Tuning a nanobody against a DUF2442 domain-containing protein

A surface that mixes aromatic rings with acidic side chains poses a chemical problem: a binder must cover the greasy parts without stripping water from charges it cannot satisfy. The site on this target, a DUF2442 domain-containing protein from Pseudomonadota, was such a surface. None of these nanobodies was made or assayed, so all structures and binding effects are predictions.

Target sequence: MPPWKALELDWEVVEARVLAHGVFKVKFADGLEGVVRFAPSAYRGVFAKLRDPAEFNKLYVNDYFVTWPGELDLAPDAMHHFIKESGEWLLQ

Starting nanobody: QVQLQESGGGLVQAGGSLRLSCAVSGISVSLPPLYWYRQAPGKQRELVAIIYTDGGTEYADSAKGRFTISRDNTKNTVYLQMDNLKPEDTAVYYCNAHFQGLSYWGQGTQVTVSS

In silico complex, binder last:
């Protein structure tokens, strides 16, 4: 018998991979894939530390969320929305 | 700044009830959907319940019929009423919200159900 399925959301992240400084690919539970891209202007406030490529590369998936160390979690619903609409989420 | 703080956890006998609270500051609980997750030792966090902006709700199969998510806009608080608790419900429970591109979590509240 298949295991009982927990409640799942379309925008749950199942995989994320850094492609380049400021660019990562993401795959969602519903099979949608796309790219998140940081414009140079995005590296401010909570994102300032990610201007360093070594910090950017620490990105990981934590229980269906894209995160960086220090509790920097991206909203997966926003990410899914923009990727579904245009193939990418450009953070500015 | 957005902050979430859970409370109401504790030790309870199987068959008992608890009501968890998630006090929210920095945003109105009426704006985004609000989520309850839980995490048992050694397991991934799993989604338990959702309350949408329009008041609609969804529940994991393991919670249906036993748990009720609700909110009180005047107290800016979201609740999880948990009835007929089972040892399998033992976990740290977290509330979660998304706002302006970021995801926010509380620190969690421990629920322990003894047999």
């Amino acid at each position: 018998m298949p295991p009982w399925k927990a409640l799942e959301l379309d925008w749950e992240v199942v995989e994320a991979r850094v492609l380049a400084h400021g660019v990562f690919k993401v795959k969602f539970a519903d099979g949608l894939e796309g790219v998140v891209r940081f414009a140079p202007s995005a590296y401010r406030g909570v994102f300032a530390k990610l201007r360093d490529p070594a910090e950017f590369n620490k990105l990981y998936v934590n229980d269906y969320f894209v995160t960086w160390p220090g509790e920097l979690d991206l909203a997966p619903d926003a990410m899914h929305h923009f990727i579904k609409e245009s193939g990418e989420w450009l953070l500015q | 700044q957005v902050q979430l703080q859970e409370s109401g956890g504790g030790l309870v006998q199987a068959g008992g009830s608890l009501r968890l609270s998630c006090a929210v500051s920095g945003i109105s609980v009426s704006l985004p959907p609000l989520y309850w997750y839980r995490q048992a030792p050694g397991k991934q966090r799993e989604l338990v319940a959702i309350i949408y902006t329009d008041g609609g709700t969804e529940y994991a199969d393991s919670a249906k019929g036993r748990f009720t998510i609700s909110r009180d806009n005047t107290k800016n608080t979201v609740y999880l009423q948990m009835d007929n608790l089972k040892p399998e419900d033992t976990a740290v429970y977290y509330c979660n919200a998304h706002f302006q591109g970021l995801s926010y979590w509380g620190q969690g509240t421990q629920v322990t159900v003894s047999s």

Residues are numbered sequentially along each chain, not by an antibody scheme. Each round mutated the best design so far, called the reference, and was judged against it.

Round 1 tried Y35N in the binder's CDR1, where tyrosine rested against target L9 and W11. Predicted binding went sharply downward. The variant could not be placed reliably on the target, so its contacts were unknown. A short, polar asparagine was probably a poor cover for these hydrophobic residues, and tyrosine stayed.

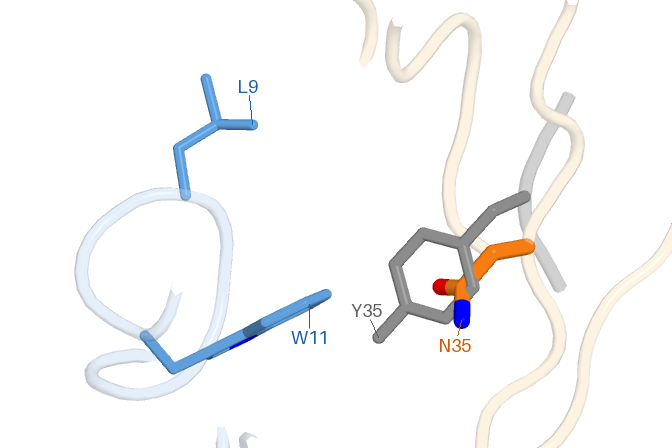
Y35N beside target L9 and W11, with the old side chain gray, the new one orange and target residues blue. These views use one predicted model apiece and draw its polar contacts as dashes; the discussion ignores those that don't recur across predictions.

Round 2 made S103G in CDR3. The serine lay against target F65 and D73, and its backbone hydrogen-bonded to that of D73. With S103G, modelled binding weakened greatly, and the mutation was dropped. No dependable bound structure emerged. Glycine may have cost both side-chain packing and the stiffness that held the backbone pairing in place.

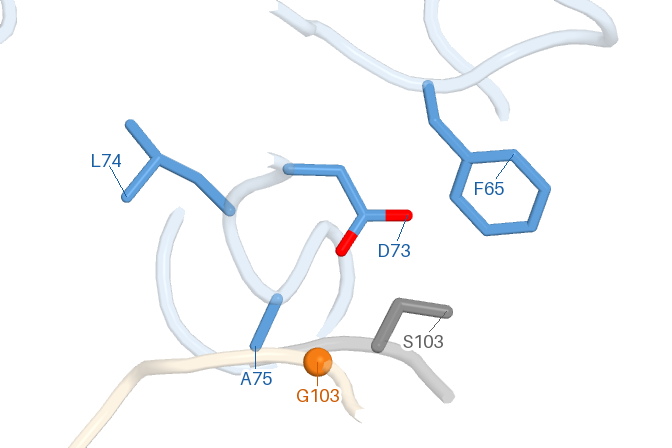
S103G with target F65, D73, L74 and A75.

Round 3 tested P33N, replacing a CDR1 proline that had no lasting contact with the target. The variant was expected to bind far more tightly than the reference, and took its place. Asparagine made no lasting contact either, but binder H98 gained a hydrogen bond to target D77. The benefit may have been indirect, through a shift in how the loops settled.

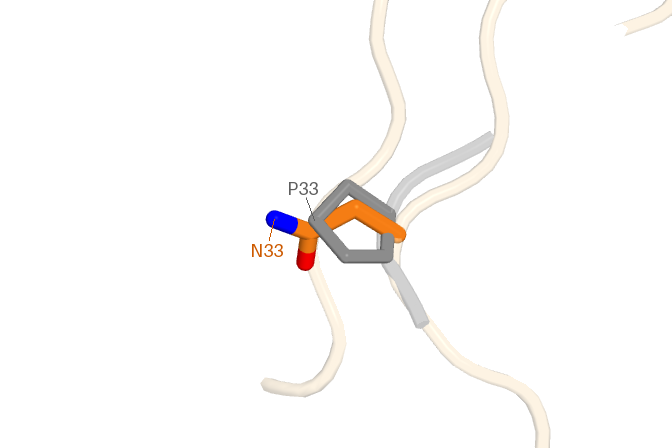
P33N, with no target residue near enough to draw.

Round 4 introduced S103A, at the serine lying against target F65 and D73. This increased predicted affinity, and alanine joined N33 in the reference. The packing partners and backbone hydrogen bond were unchanged. A methyl group plausibly suited the face of F65 better than a hydroxyl, which is costly to pull out of water.

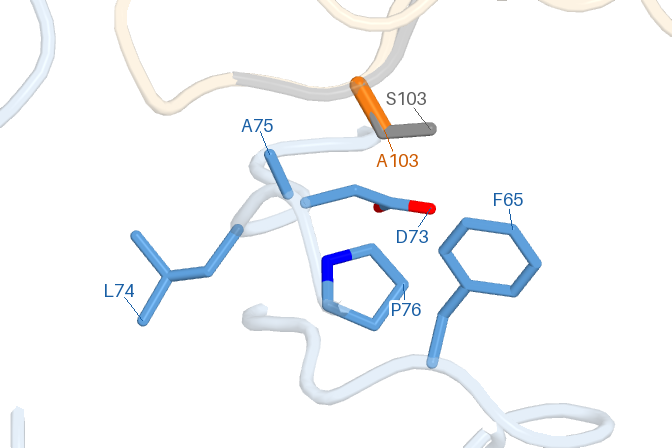
S103A with target F65, D73, A75 and P76.

Round 5 made Q100G, at a CDR3 glutamine then without a consistent target partner. The mutation seemed to hurt computed binding and was set aside. Glycine found no partner either, while binder A60 gained contact with target A6 and binder Y35 lost target L9. Added loop flexibility was a possible cause.

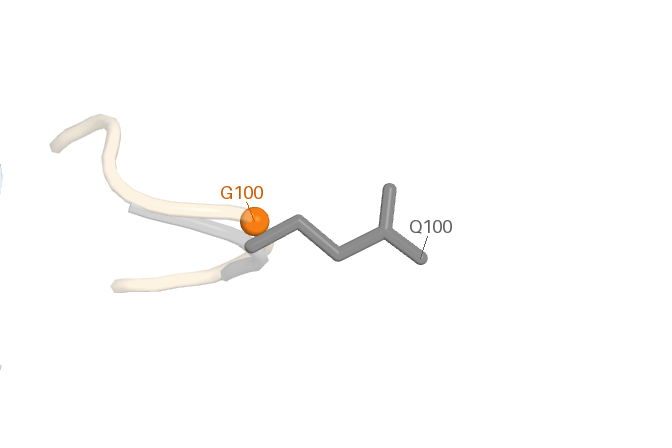
Q100G, with no target residue close enough to show.

Round 6 combined Y35L+Y59N+G101P. Binder Y35 touched target L9 and W11, Y59 in CDR2 grazed target L7, and G101 in CDR3 shared a backbone hydrogen bond with target A75. In predicted binding, the set was an improvement, and all three entered the reference.

L35 kept only W11, and N59 still grazed L7. P101 preserved the backbone bond and added packing against target F47 and W89. Binder N33 now hydrogen-bonded to target D77, and framework R38 and E46 engaged target W4, although binder I50 lost target L7 and binder H98 lost target A75. Proline could have stiffened the loop while fitting against the aromatic rings, but no mutation's share was isolated.

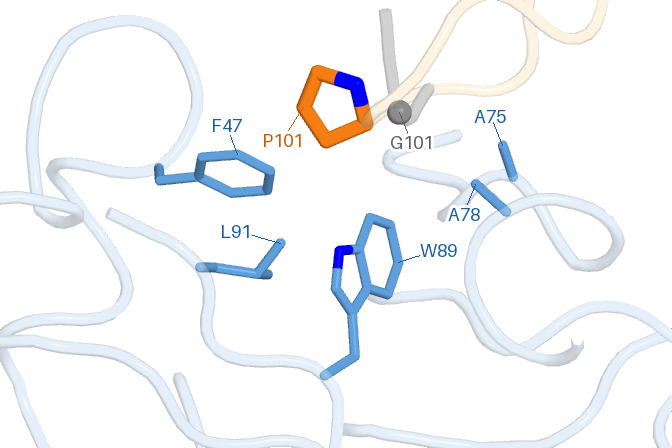
G101P with target F47, A75, A78, W89 and L91.

Round 7 tried N33P+G56S+P101G. Binder N33 bonded to target D77, G56 in CDR2 had no regular partner, and P101 met target F47, W89 and A75. The computed direction for binding was steeply downward, so the reference stood. P33 only brushed D77, S56 remained unengaged, and G101 kept just its backbone bond. Binder Q100 also lost the packing it had by then acquired on target A78 and F82. The two reversions were the likelier causes, though their effects could not be separated.

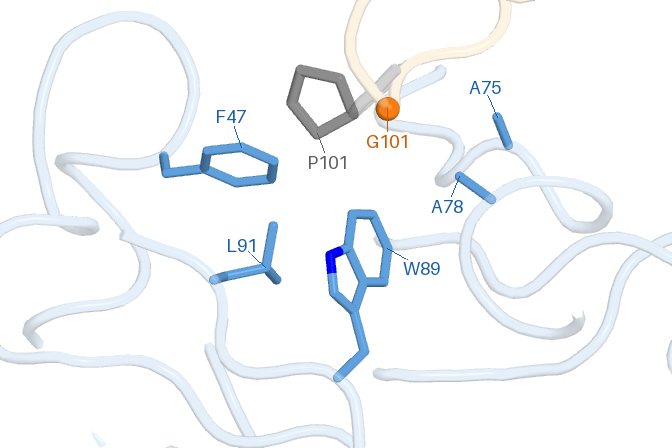
P101G with target F47, A75, A78, W89 and L91.

Round 8 made N33V alone, at the asparagine bonded to target D77. With valine, predicted binding weakened, and N33 was retained. Valine scarcely reached D77, and its side chain cannot donate a hydrogen bond. Like the proline result, this suggested that a polar amide was the better neighbour for the carboxylate.

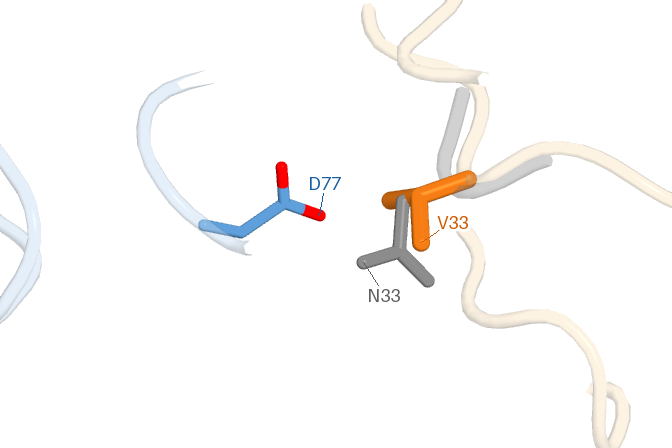
N33V beside target D77.

Round 9 tested H98K in CDR3. The histidine nestled among target W11, F65, P76 and D77, and hydrogen-bonded to D77. The variant was expected to bind far less tightly and was discarded. Lysine still touched W11, P76 and D77 but lost F65 and the hydrogen bond, and binder R45 lost its bond to the backbone of target N62. A positive charge near an acid apparently could not replace a flat ring that both packed and bonded.

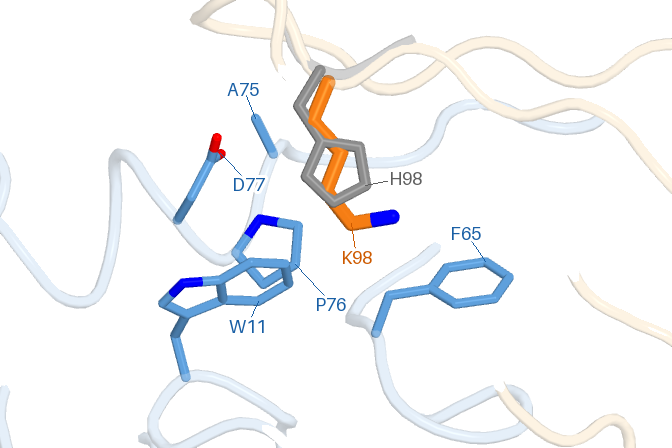
H98K with target W11, F65, P76 and D77.

Round 10 introduced A103S, where alanine sat against target F65 and D73. This decreased modelled affinity, so alanine stayed. Serine kept the same contacts, which therefore did not explain the loss, but the result mirrored round 4 and again fitted a penalty for burying a hydroxyl.

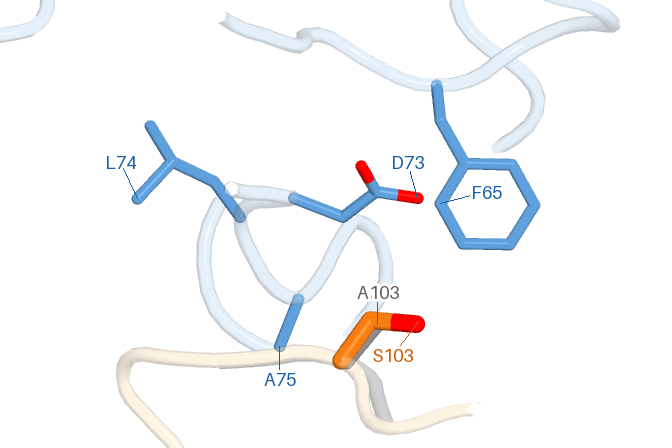
A103S with target F65, D73, L74 and A75.

Round 11 tried A103W at the same alanine beside target F65 and D73. It appeared to hurt predicted binding badly and was not kept. The complex had no trustworthy arrangement. Most likely an indole was too bulky for a spot where the two backbones came close enough to pair.

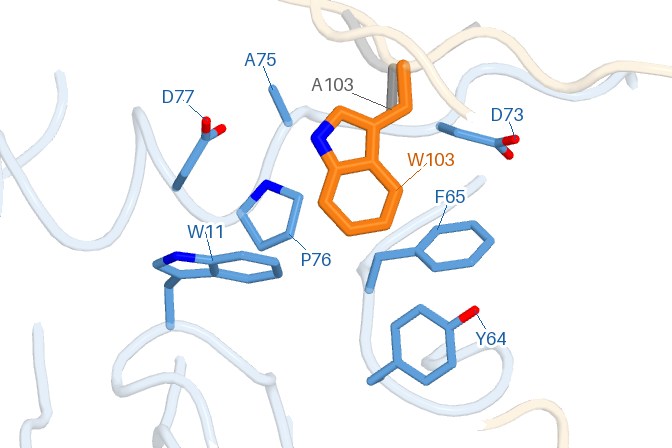
A103W with target W11, Y64, F65, D73 and neighbouring residues.

Round 12 made L35H, at the leucine leaning on target W11. For computed binding this was a long step backward, and leucine remained. Histidine hardly met W11. Binder R45 lost its bond to target N62, and binder E46 lost its bond to target W4 and its packing on target A6. As with asparagine, polarity seemed ill suited to this patch.

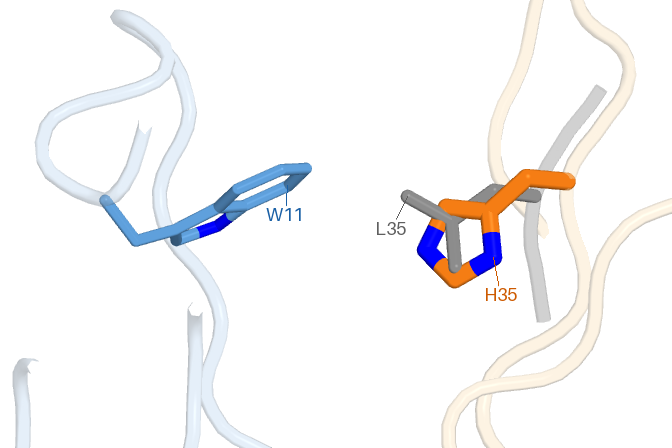
L35H beside target W11.

Round 13 tested Q100M, where glutamine lay over target A78 and F82. Predicted binding showed no clear movement either way, and the reference kept glutamine. Methionine held both contacts and added target W89. The extra contact perhaps only offset the cost of ordering a flexible side chain.

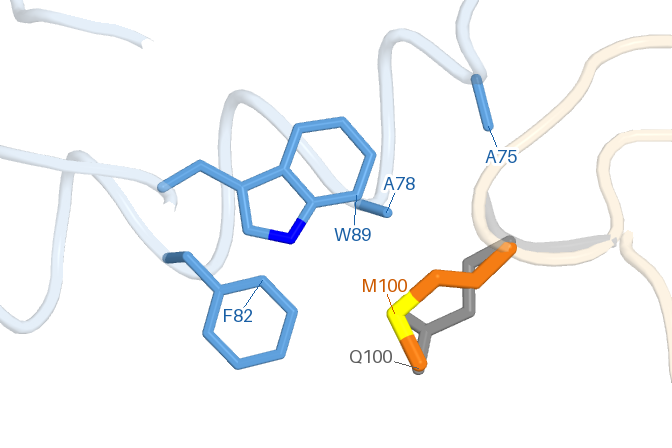
Q100M with target A75, A78, F82 and W89.

Round 14 combined E58L+P101F+L102Y. Binder E58 in CDR2 touched target L7, P101 packed against target F47 and W89, and L102 also met F47. With these mutations, modelled binding weakened greatly, and none was carried forward. L58 merely skimmed target L7 and L9. F101 kept W89 and the backbone bond but traded F47 for target L91, while Y102 stayed on F47. Framework R45, E46 and L47 lost interactions with target N62, W4 and L7, respectively. Two larger rings may have shifted the whole binder, though E58L could also have contributed.

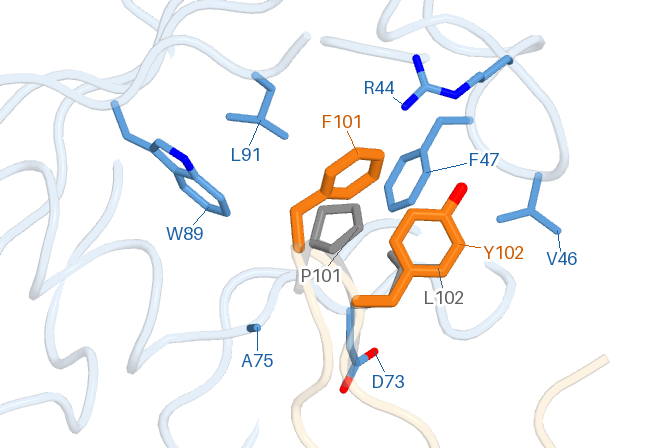
P101F+L102Y with target F47, A75, W89, L91 and neighbouring residues.

Round 15 made Q100G+P101A+A103S, at CDR3 residues that covered target A78 and F82, F47 and W89, and F65 and D73, respectively. The variant was expected to bind less tightly, leaving the reference unchanged. G100 only brushed target A75 and A78, A101 kept W89 and its backbone bond but lost F47, and S103 retained alanine's contacts. A103S had already been unfavorable alone, so the cost of the thinner packing was uncertain.

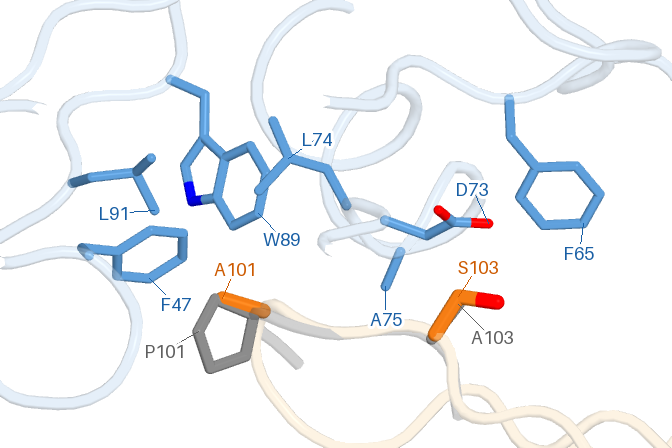
P101A+A103S with target F47, F65, D73, A75 and W89.

Round 16 introduced L35V, at the leucine touching target W11. This lowered predicted affinity, and leucine was kept. Valine had no persistent target contact, and binder D61 lost its packing on target W4. Although hydrophobic, valine was probably too short to reach the indole.

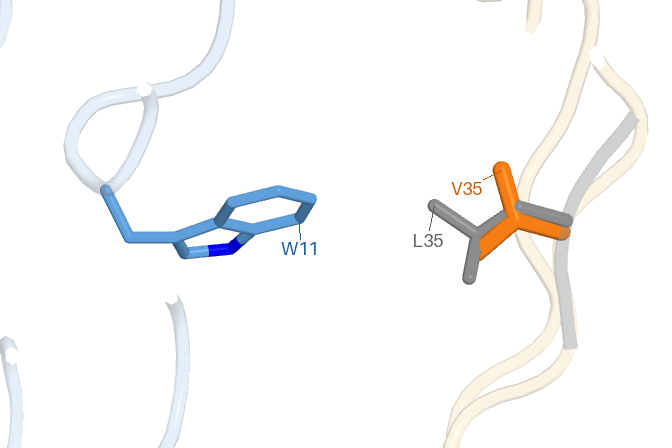
L35V beside target W11.

The best design overall was the reference from round 6, carrying P33N+Y35L+Y59N+G101P+S103A. It was predicted to bind far better than the starting nanobody, and its interface was modelled with confidence.

Final sequence: QVQLQESGGGLVQAGGSLRLSCAVSGISVSLPNLLWYRQAPGKQRELVAIIYTDGGTENADSAKGRFTISRDNTKNTVYLQMDNLKPEDTAVYYCNAHFQPLAYWGQGTQVTVSS

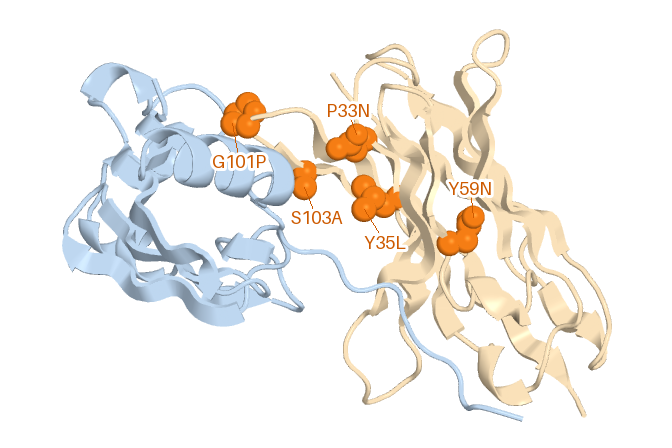
The final complex, with the target pale blue, the binder pale orange and side chains that differ from the start as orange spheres.

For this target, the predictions favored a CDR3 that paired its backbone with target D73 and A75 and carried compact side chains there. Binder position 103 did best with alanine, less well with serine, and poorly with glycine or tryptophan. Histidine at 98 joined aromatic packing to a hydrogen bond with target D77. Proline at 101 fitted against target F47 and W89, though it was only ever changed alongside other residues, and position 100 accepted glutamine or methionine. In CDR1, the models favored asparagine at 33, near target D77, and a hydrophobic residue at 35 long enough to reach target W11, such as leucine.

The framework supplied further modelled contacts that no round probed directly: binder Y37 and W105 on target F65, a salt bridge from binder R45 to target D63, and binder E46, L47 and A60 along the target's N-terminal stretch. The predictions argued against short or polar residues at binder position 35, proline or valine at 33, lysine at 98, glycine at 100 and, less certainly, large rings at 101 and 102 together.